User: The target is an NTP pyrophosphohydrolase MazG-like domain-containing protein.

Target sequence: MSKTIQQLQKLMVDQLKRRGYYPKEEKEVLLRLGEEMGEVFEAVRENQTKKELSYEVVDVFWNVLRFCELKNIDLEKSFIEKLEKNEQRPLPKKVKNVSENS

Starting nanobody, numbered sequentially along the chain: QLQLVESGGGLVQAGGSLRLSCTASGRTKDMGWFRQGPGKEREFVALISGRGSFTYYADSVKGRFTISRDNAKNTLYLQMNSLKSEDTAVYYCAADRERVEFPDDFAYWGKGTRVTVSS

The predicted pose of the binder on its target:
């Protein structure tokens, strides 16, 4: 059975609370997020296995969820709202020029 | 089997400086320094991420100690300045091949190097 983003965030938070963790300020979470993004780039550049790449991507997502928790952001709700907002955007009037350049 | 070997410990007078090194036998991600003073539990000192962009320090050493690494040499450093007698301890290098969320979850540990700060 699949889990929602909200459920994954709760599982993460529960684990962090049970195990005790470093005090994390917003700045520290953002620095770790950038570090883990670097690991994703390296995994691709070095042709690491799909499993290794997947774990680096998870570490990025983990820190996104940590940041959302710190800022009291409901990521799932915000994602859905942004998706709908993007769907309702009109097409740019200059889309024709892009097609001619291909 | 990742192996970690510390060096650079010794006797130093209060107010002095000392640089510890730890050489790993292979690639690592998170690395850290811990210490155990006489009659005390082992305590966290500092952590550095695999790429070096994230560091974290115990409050007792912040501003005095600097953790760094040279990945080309698989070597971790701890620059210790303004040393105090309470910094007297055996210092341990720790490492993992994965991101470490919790300080007690480091998978690999060195045997330690002794630092004695005389008053």
């Amino acid at each position: 059975m699949s889990k929602t983003i909200q459920q994954l965030q709760k599982l993460m938070v529960d684990q962090l609370k049970r195990r005790g963790y470093y005090p994390k300020e917003e700045k520290e979470v953002l620095l770790r997020l950038g570090e883990e993004m670097g690991e994703v780039f390296e995994a691709v550049r070095e042709n690491q296995t799909k499993k290794e790449l997947s774990y680096e991507v998870v570490d990025v997502f983990w820190n996104v969820l940590r940041f959302c928790e710190l800022k009291n952001i409901d990521l799932e709700k915000s994602f859905i709202e942004k998706l709908e907002k993007n769907e309702q955007r009109p097409l740019p009037k200059k889309v024709k020029n892009v097609s001619e350049n291909s | 089997q990742l192996q970690l070997v510390e060096s650079g410990g010794g006797l130093v007078q209060a107010g002095g400086s000392l640089r510890l090194s730890c050489t790993a036998s292979g690639r690592t991600k998170d690395m850290g320094w811990f210490r155990q003073g006489p009659g005390k539990e082992r305590e966290f000192v500092a952590l550095i991420s695999g790429r070096g962009s994230f560091t974290y320090y115990a409050d007792s050493v912040k501003g005095r100690f600097t953790i760094s690494r040279d990945n080309a040499k698989n070597t971790l450093y701890l620059q210790m300045n303004s040393l105090k007698s309470e910094d007297t301890a055996v210092y341990y290098c720790a490492a993992d091949r994965e991101r470490v969320e919790f300080p007690d979850d480091f998978a690999y540990w060195g045997k330690g190097t002794r630092v004695t700060v005389s008053s």

Reply: All structures and binding changes here are computational predictions, unconfirmed by measurement.

User: What does R51S do in the nanobody's CDR2?

Reply: It is predicted to impair binding. Arg51 forms salt bridges with the target's Glu39 and Glu42 and lies against Glu35 and Gly38. Serine lacks the charge and reach for those bridges, a plausible cost, though the variant has no reliable pose.

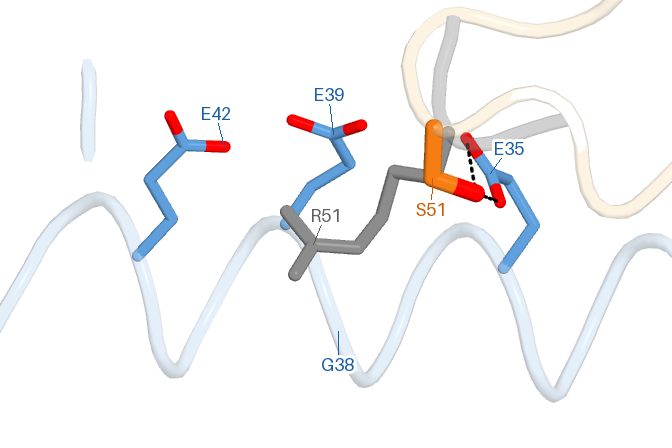
R51S near target Glu35, Glu39 and Glu42, with the old side chain gray, the new one orange and target residues blue. The close-ups each come from a single predicted structure, whose polar contacts are dashed; the text follows the consensus of the predictions, so the two can differ.

User: And R51G?

Reply: This ranks lower than the parent. Glycine removes the side chain facing the target's acidic helix and may loosen the loop, but its placement is uncertain.

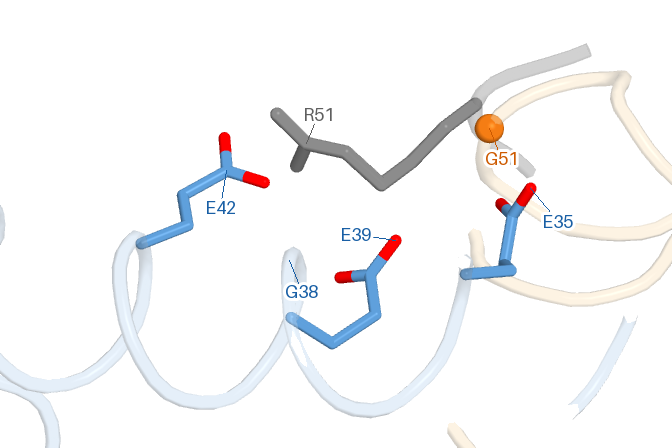
R51G beside target Glu35, Gly38, Glu39 and Glu42.

User: What about R51N/P103A, which also changes CDR3?

Reply: Predicted binding is weaker. Neutral asparagine cannot keep arginine's salt bridges, and alanine offers less surface where Pro103 meets the target's Tyr22. Either could matter, and no dependable structure emerges.

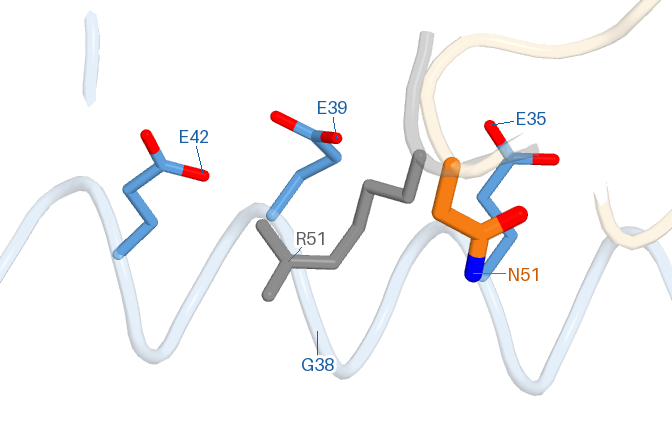
R51N with target Glu35, Glu39 and Glu42.

User: How does G50P/F54T/P103G fare?

Reply: It is a poorer predicted binder. Gly50's backbone hydrogen-bonds to target Glu35, and proline has no amide hydrogen to donate. The other replacements remove rings that rest on target Glu28, Arg32 and Tyr22. Without a trustworthy pose, these remain possible causes.

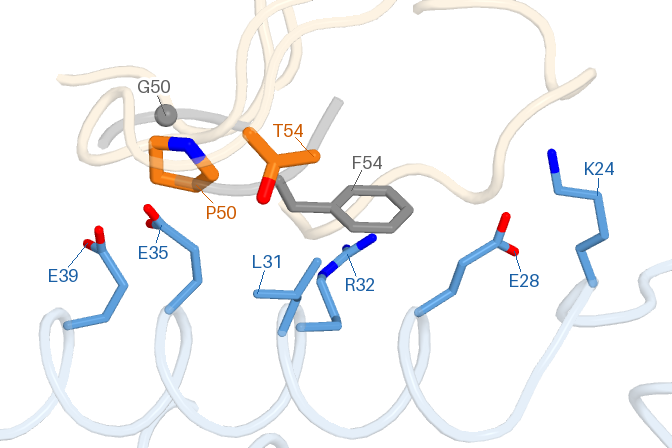
F54T and G50P near target Glu28, Arg32 and Glu35.

User: And R51H/F54K/P103F?

Reply: It ranks far lower. Mostly neutral histidine probably cannot replace Arg51's salt bridges, lysine puts a positive charge near target Arg32, and phenylalanine adds bulk by target Tyr22. The modelled complex is too uncertain to separate these effects.

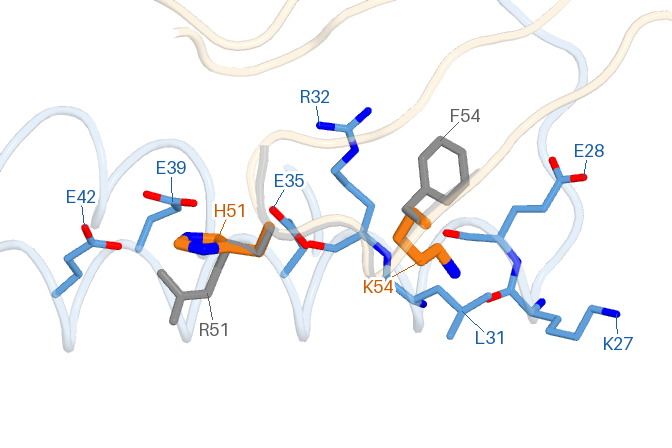
R51H and F54K laid onto the parent's pose, near target Glu28, Arg32, Glu39 and Glu42.

User: What happens with R51T/R99Y?

Reply: The pair is expected to reduce affinity. In CDR3, Arg99 pairs with the target's Asp59 and lies along Arg32, Glu36 and Trp62. Removing both arginines may weaken attraction to this acidic surface, although the new contacts are unresolved.

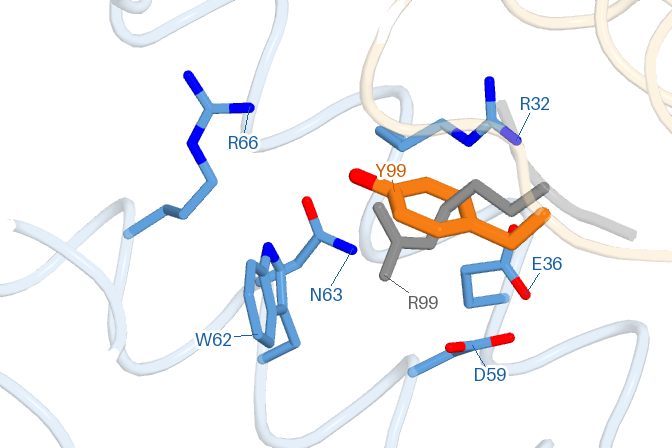
R99Y among target Arg32, Glu36, Asp59 and Trp62.

User: And S49H/G52E/E101Q?

Reply: Predicted binding is much weaker, with no settled pose. Ser49 hydrogen-bonds to target Glu35, which histidine might crowd and a glutamate at 52 might repel. Glutamine also cannot keep Glu101's salt bridge to target Arg66.

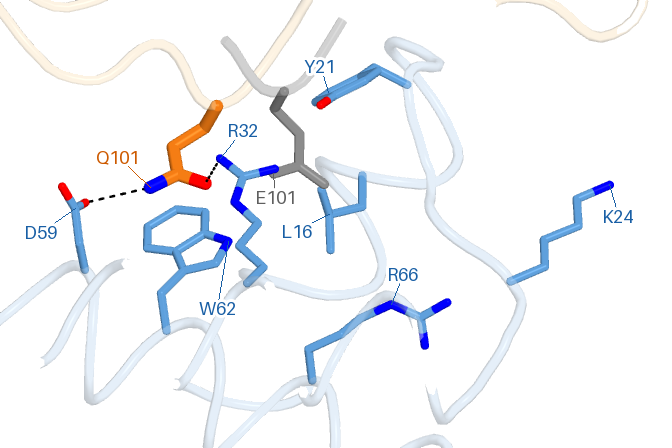
E101Q near target Leu16, Trp62 and Arg66.

User: What does D30Y/L47F/D105S do?

Reply: It ranks about level, so the parent stays. In CDR1, Asp30's salt bridge to target Arg32 gives way to a tyrosine that touches target Glu35 and hydrogen-bonds to Glu36. Ser105 loses the bridge to target Arg19, and framework Phe47 finds no steady partner. Gains and losses may cancel.

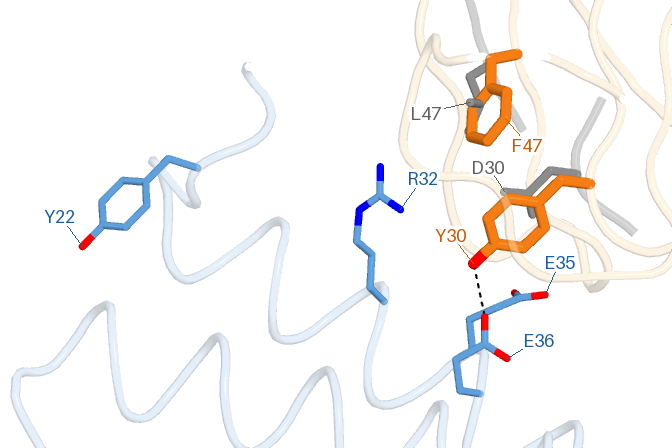
D30Y and L47F with target Tyr22, Arg32, Glu35 and Glu36.

User: How about G52H/F54K/Y56M?

Reply: This is a much poorer predicted binder. Phe54 and Tyr56 both lean on target Glu28, and the variant removes both rings while replacing a flexible loop glycine. Lost packing is plausible, but there is no reliable pose to check.

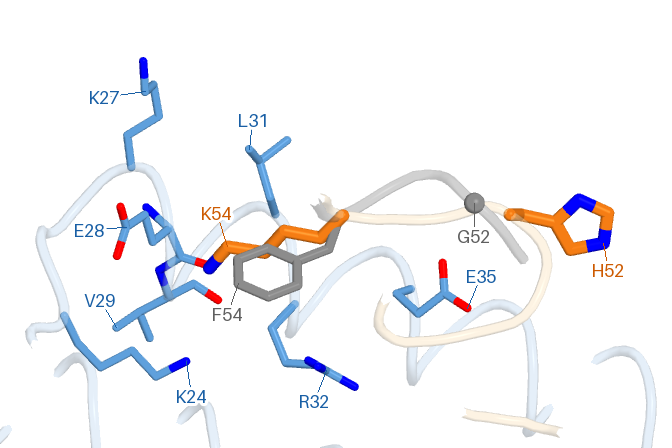
F54K and G52H laid onto the parent's pose, near target Glu28, Arg32 and Glu35.

User: And K29D/R51Y/F102S?

Reply: It ranks far below the parent. Lys29 pairs with target Glu36 and Glu56, which should repel aspartate. Arg51's charge goes too, as does the Phe102 ring that covers target Leu16, Arg19 and Gly20. The variant cannot be placed confidently, and any of these could contribute.

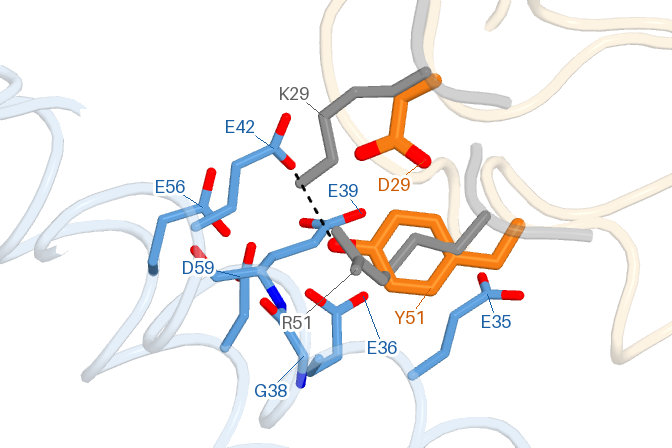
R51Y and K29D near target Glu36, Glu39, Glu42 and Glu56.

User: What about R99M/P103L?

Reply: It is predicted to improve binding and becomes the parent. Methionine gives up the salt bridge to target Asp59 but keeps arginine's packing against Arg32, Glu36, Asp59 and Trp62, suggesting that fit matters more than charge here. Leu103 still meets target Tyr22, and the binder's Asp104 gains a bridge to target Arg19. Neither replacement can be credited alone.

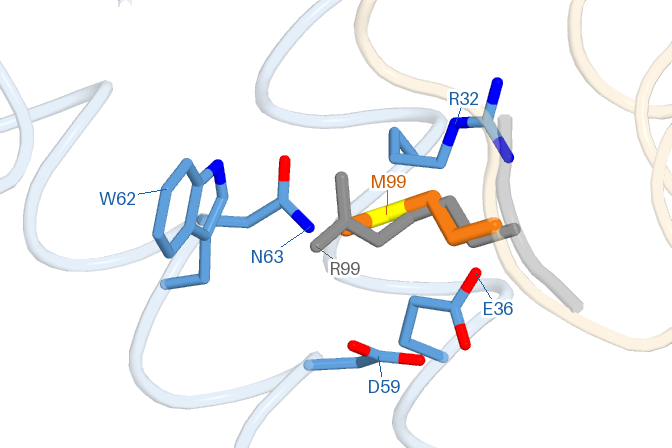
R99M among target Arg32, Glu36, Asp59 and Trp62.

User: How does R27E/D30S/L103F compare with that parent?

Reply: It is expected to reduce affinity sharply. The parent's Arg27 pairs with target Glu42 and Glu46, so reversing its charge probably brings repulsion. Serine cannot keep Asp30's bridge to target Arg32, and phenylalanine enlarges the side chain by target Tyr22. The resulting arrangement is uncertain.

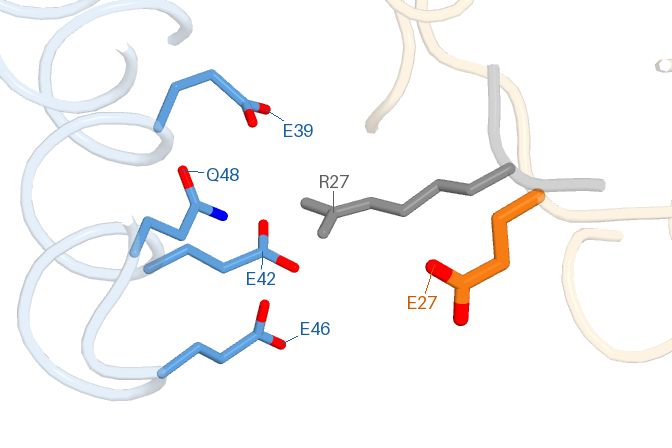
R27E near target Glu39, Glu42 and Glu46.

User: And R51S/V100L/E101Y?

Reply: Predicted binding is much stronger, and all three carry forward. Glu101 bridges to target Lys24 and Arg66, whereas Tyr101 hydrogen-bonds to target Asp59 and packs against it and Trp62. A neutral ring with a hydroxyl plausibly suits that acidic and aromatic patch. Leu100 loses valine's backbone hydrogen bond to target Tyr22, while Ser51 gives up arginine's bridges but bonds to target Glu35 through both backbone and side chain. R51S alone ranks lower in the starting design, so its effect either depends on context or is outweighed here.

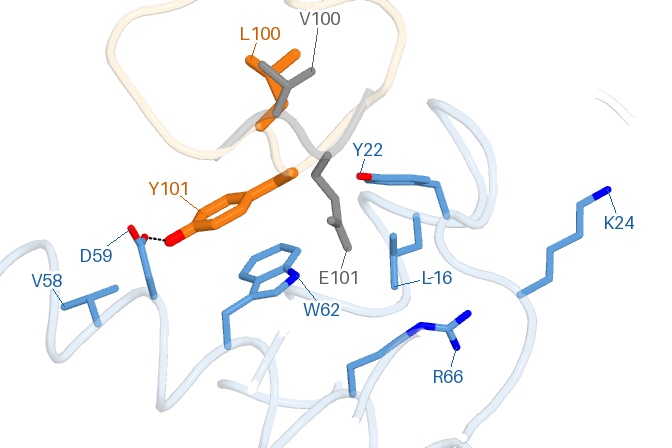
E101Y and V100L near target Tyr22, Asp59, Trp62 and Arg66.

User: What does M99N do?

Reply: It ranks higher and becomes the parent. Asparagine loses methionine's contact with target Asp59, keeps those with Arg32 and Glu36, and adds hydrogen bonds to Glu36 and Glu39. An amide donor seems to suit these carboxylates better than a nonpolar chain.

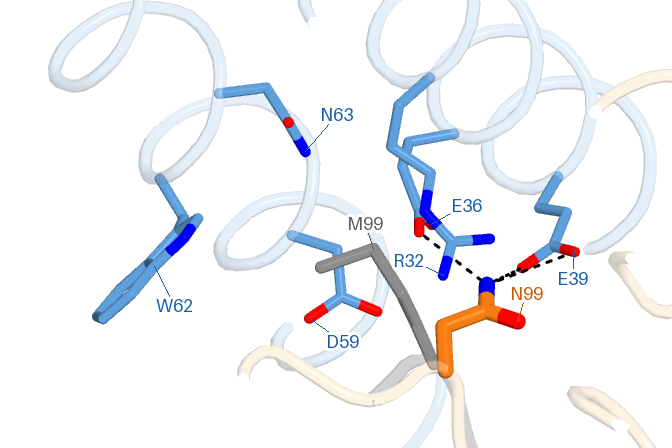
M99N among target Arg32, Glu36, Glu39 and Asp59.

User: And L47Q, in the framework?

Reply: It is predicted to impair binding severely. Leu47 now rests against target Tyr22, and polar glutamine may be a poor partner for that ring, though no dependable pose supports the inference.

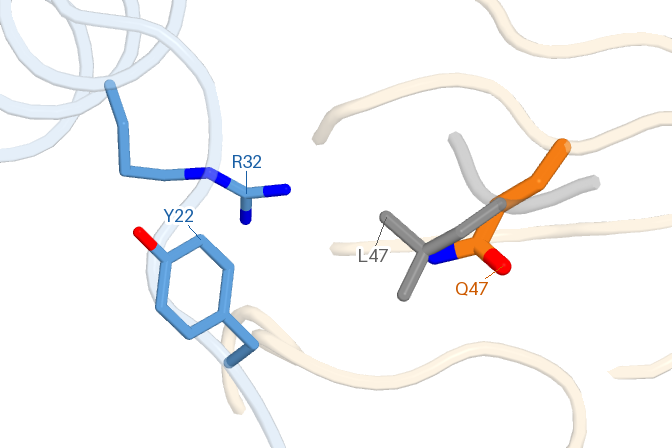
L47Q beside target Tyr22 and Arg32.

User: What about F102Q in CDR3?

Reply: The variant ranks far lower. Phe102 sits against the target's Gln15, Leu16, Arg19 and Trp62. Glutamine hydrogen-bonds to Gln15 and Arg19 but packs only against Arg19, and the binder's Asp104 loses its salt bridge. The new bonds apparently cannot repay the lost hydrophobic contact.

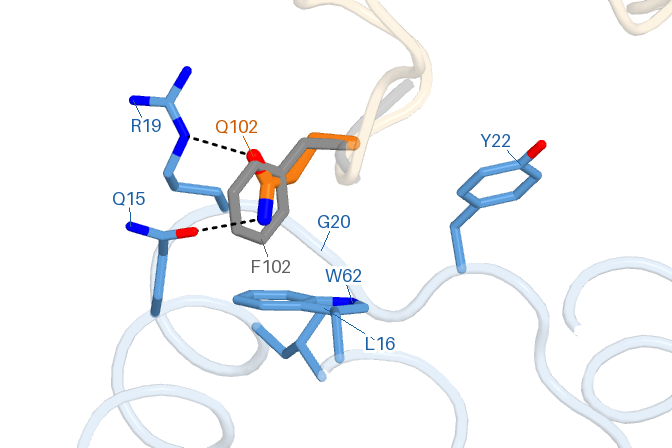
F102Q with target Gln15, Leu16, Arg19 and Trp62.

User: How does S53M in CDR2 fare?

Reply: Predicted binding is weaker. Ser53 hydrogen-bonds to target Glu35, whereas methionine only grazes it, so the missing hydroxyl is the likely cost.

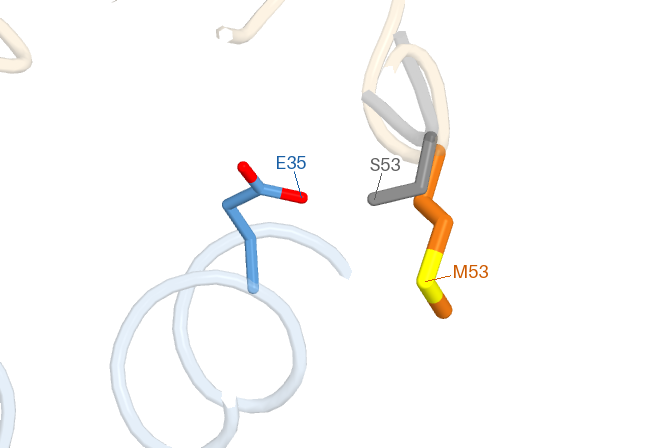
S53M beside target Glu35.

User: And L100Y?

Reply: It is a far poorer predicted binder. Leu100 only brushes target Tyr22 and Arg32, and tyrosine makes no steady contact, so direct contacts do not explain this. The interface may shift: despite some gains elsewhere, the binder's Phe54, Tyr56 and Asn99 lose packing against target Leu31, Pro23 and Glu36, respectively.

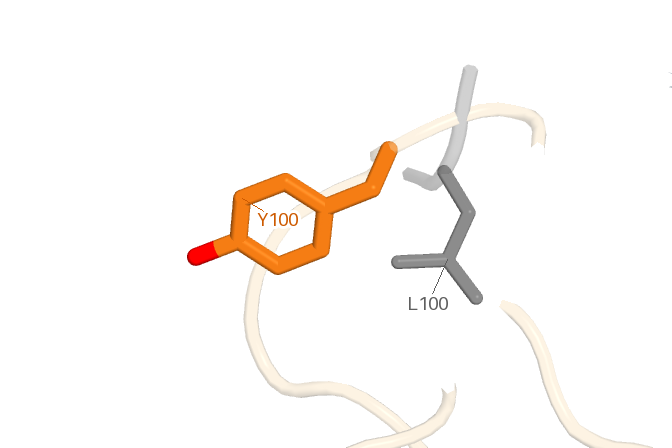
L100Y, with no target residue close enough to be drawn.

User: Which design ranks highest overall, and what does this target want?

Reply: The R51S/R99N/V100L/E101Y/P103L variant ranks highest, far above the start, with a confidently predicted interface.

Its sequence: QLQLVESGGGLVQAGGSLRLSCTASGRTKDMGWFRQGPGKEREFVALISGSGSFTYYADSVKGRFTISRDNAKNTLYLQMNSLKSEDTAVYYCAADRENLYFLDDFAYWGKGTRVTVSS

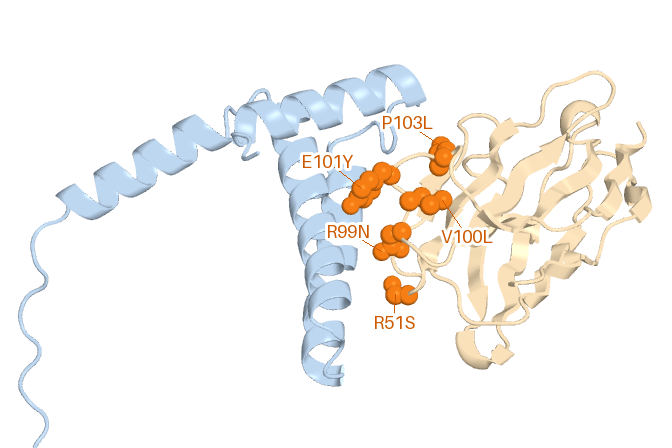
The final complex, with the target pale blue, the binder pale orange and side chains that differ from the start as orange spheres.

The predictions favor small hydrogen-bond donors along the target's acidic helix: binder Ser49, Ser51 and Ser53 around Glu35, and binder Asn99 against Glu36 and Glu39. Complementary charges accompany them, with Lys29 facing target Glu39 and Glu56, Asp30 facing target Arg32, and Asp104 and Asp105 facing target Arg19.

They also favor aromatic and nonpolar packing. The binder's Tyr101 meets target Asp59 and Trp62, its Phe102 covers the patch around target Leu16, and its Leu47, Phe54, Tyr56 and Leu103 surround target Tyr22.

Single replacements argue against glutamine at 47 or 102, methionine at 53 and tyrosine at 100, and against shortening Arg51 with no other change. Combined replacements suggest, less firmly, avoiding acidic residues at 27, 29 and 52 and keeping the ring at 54.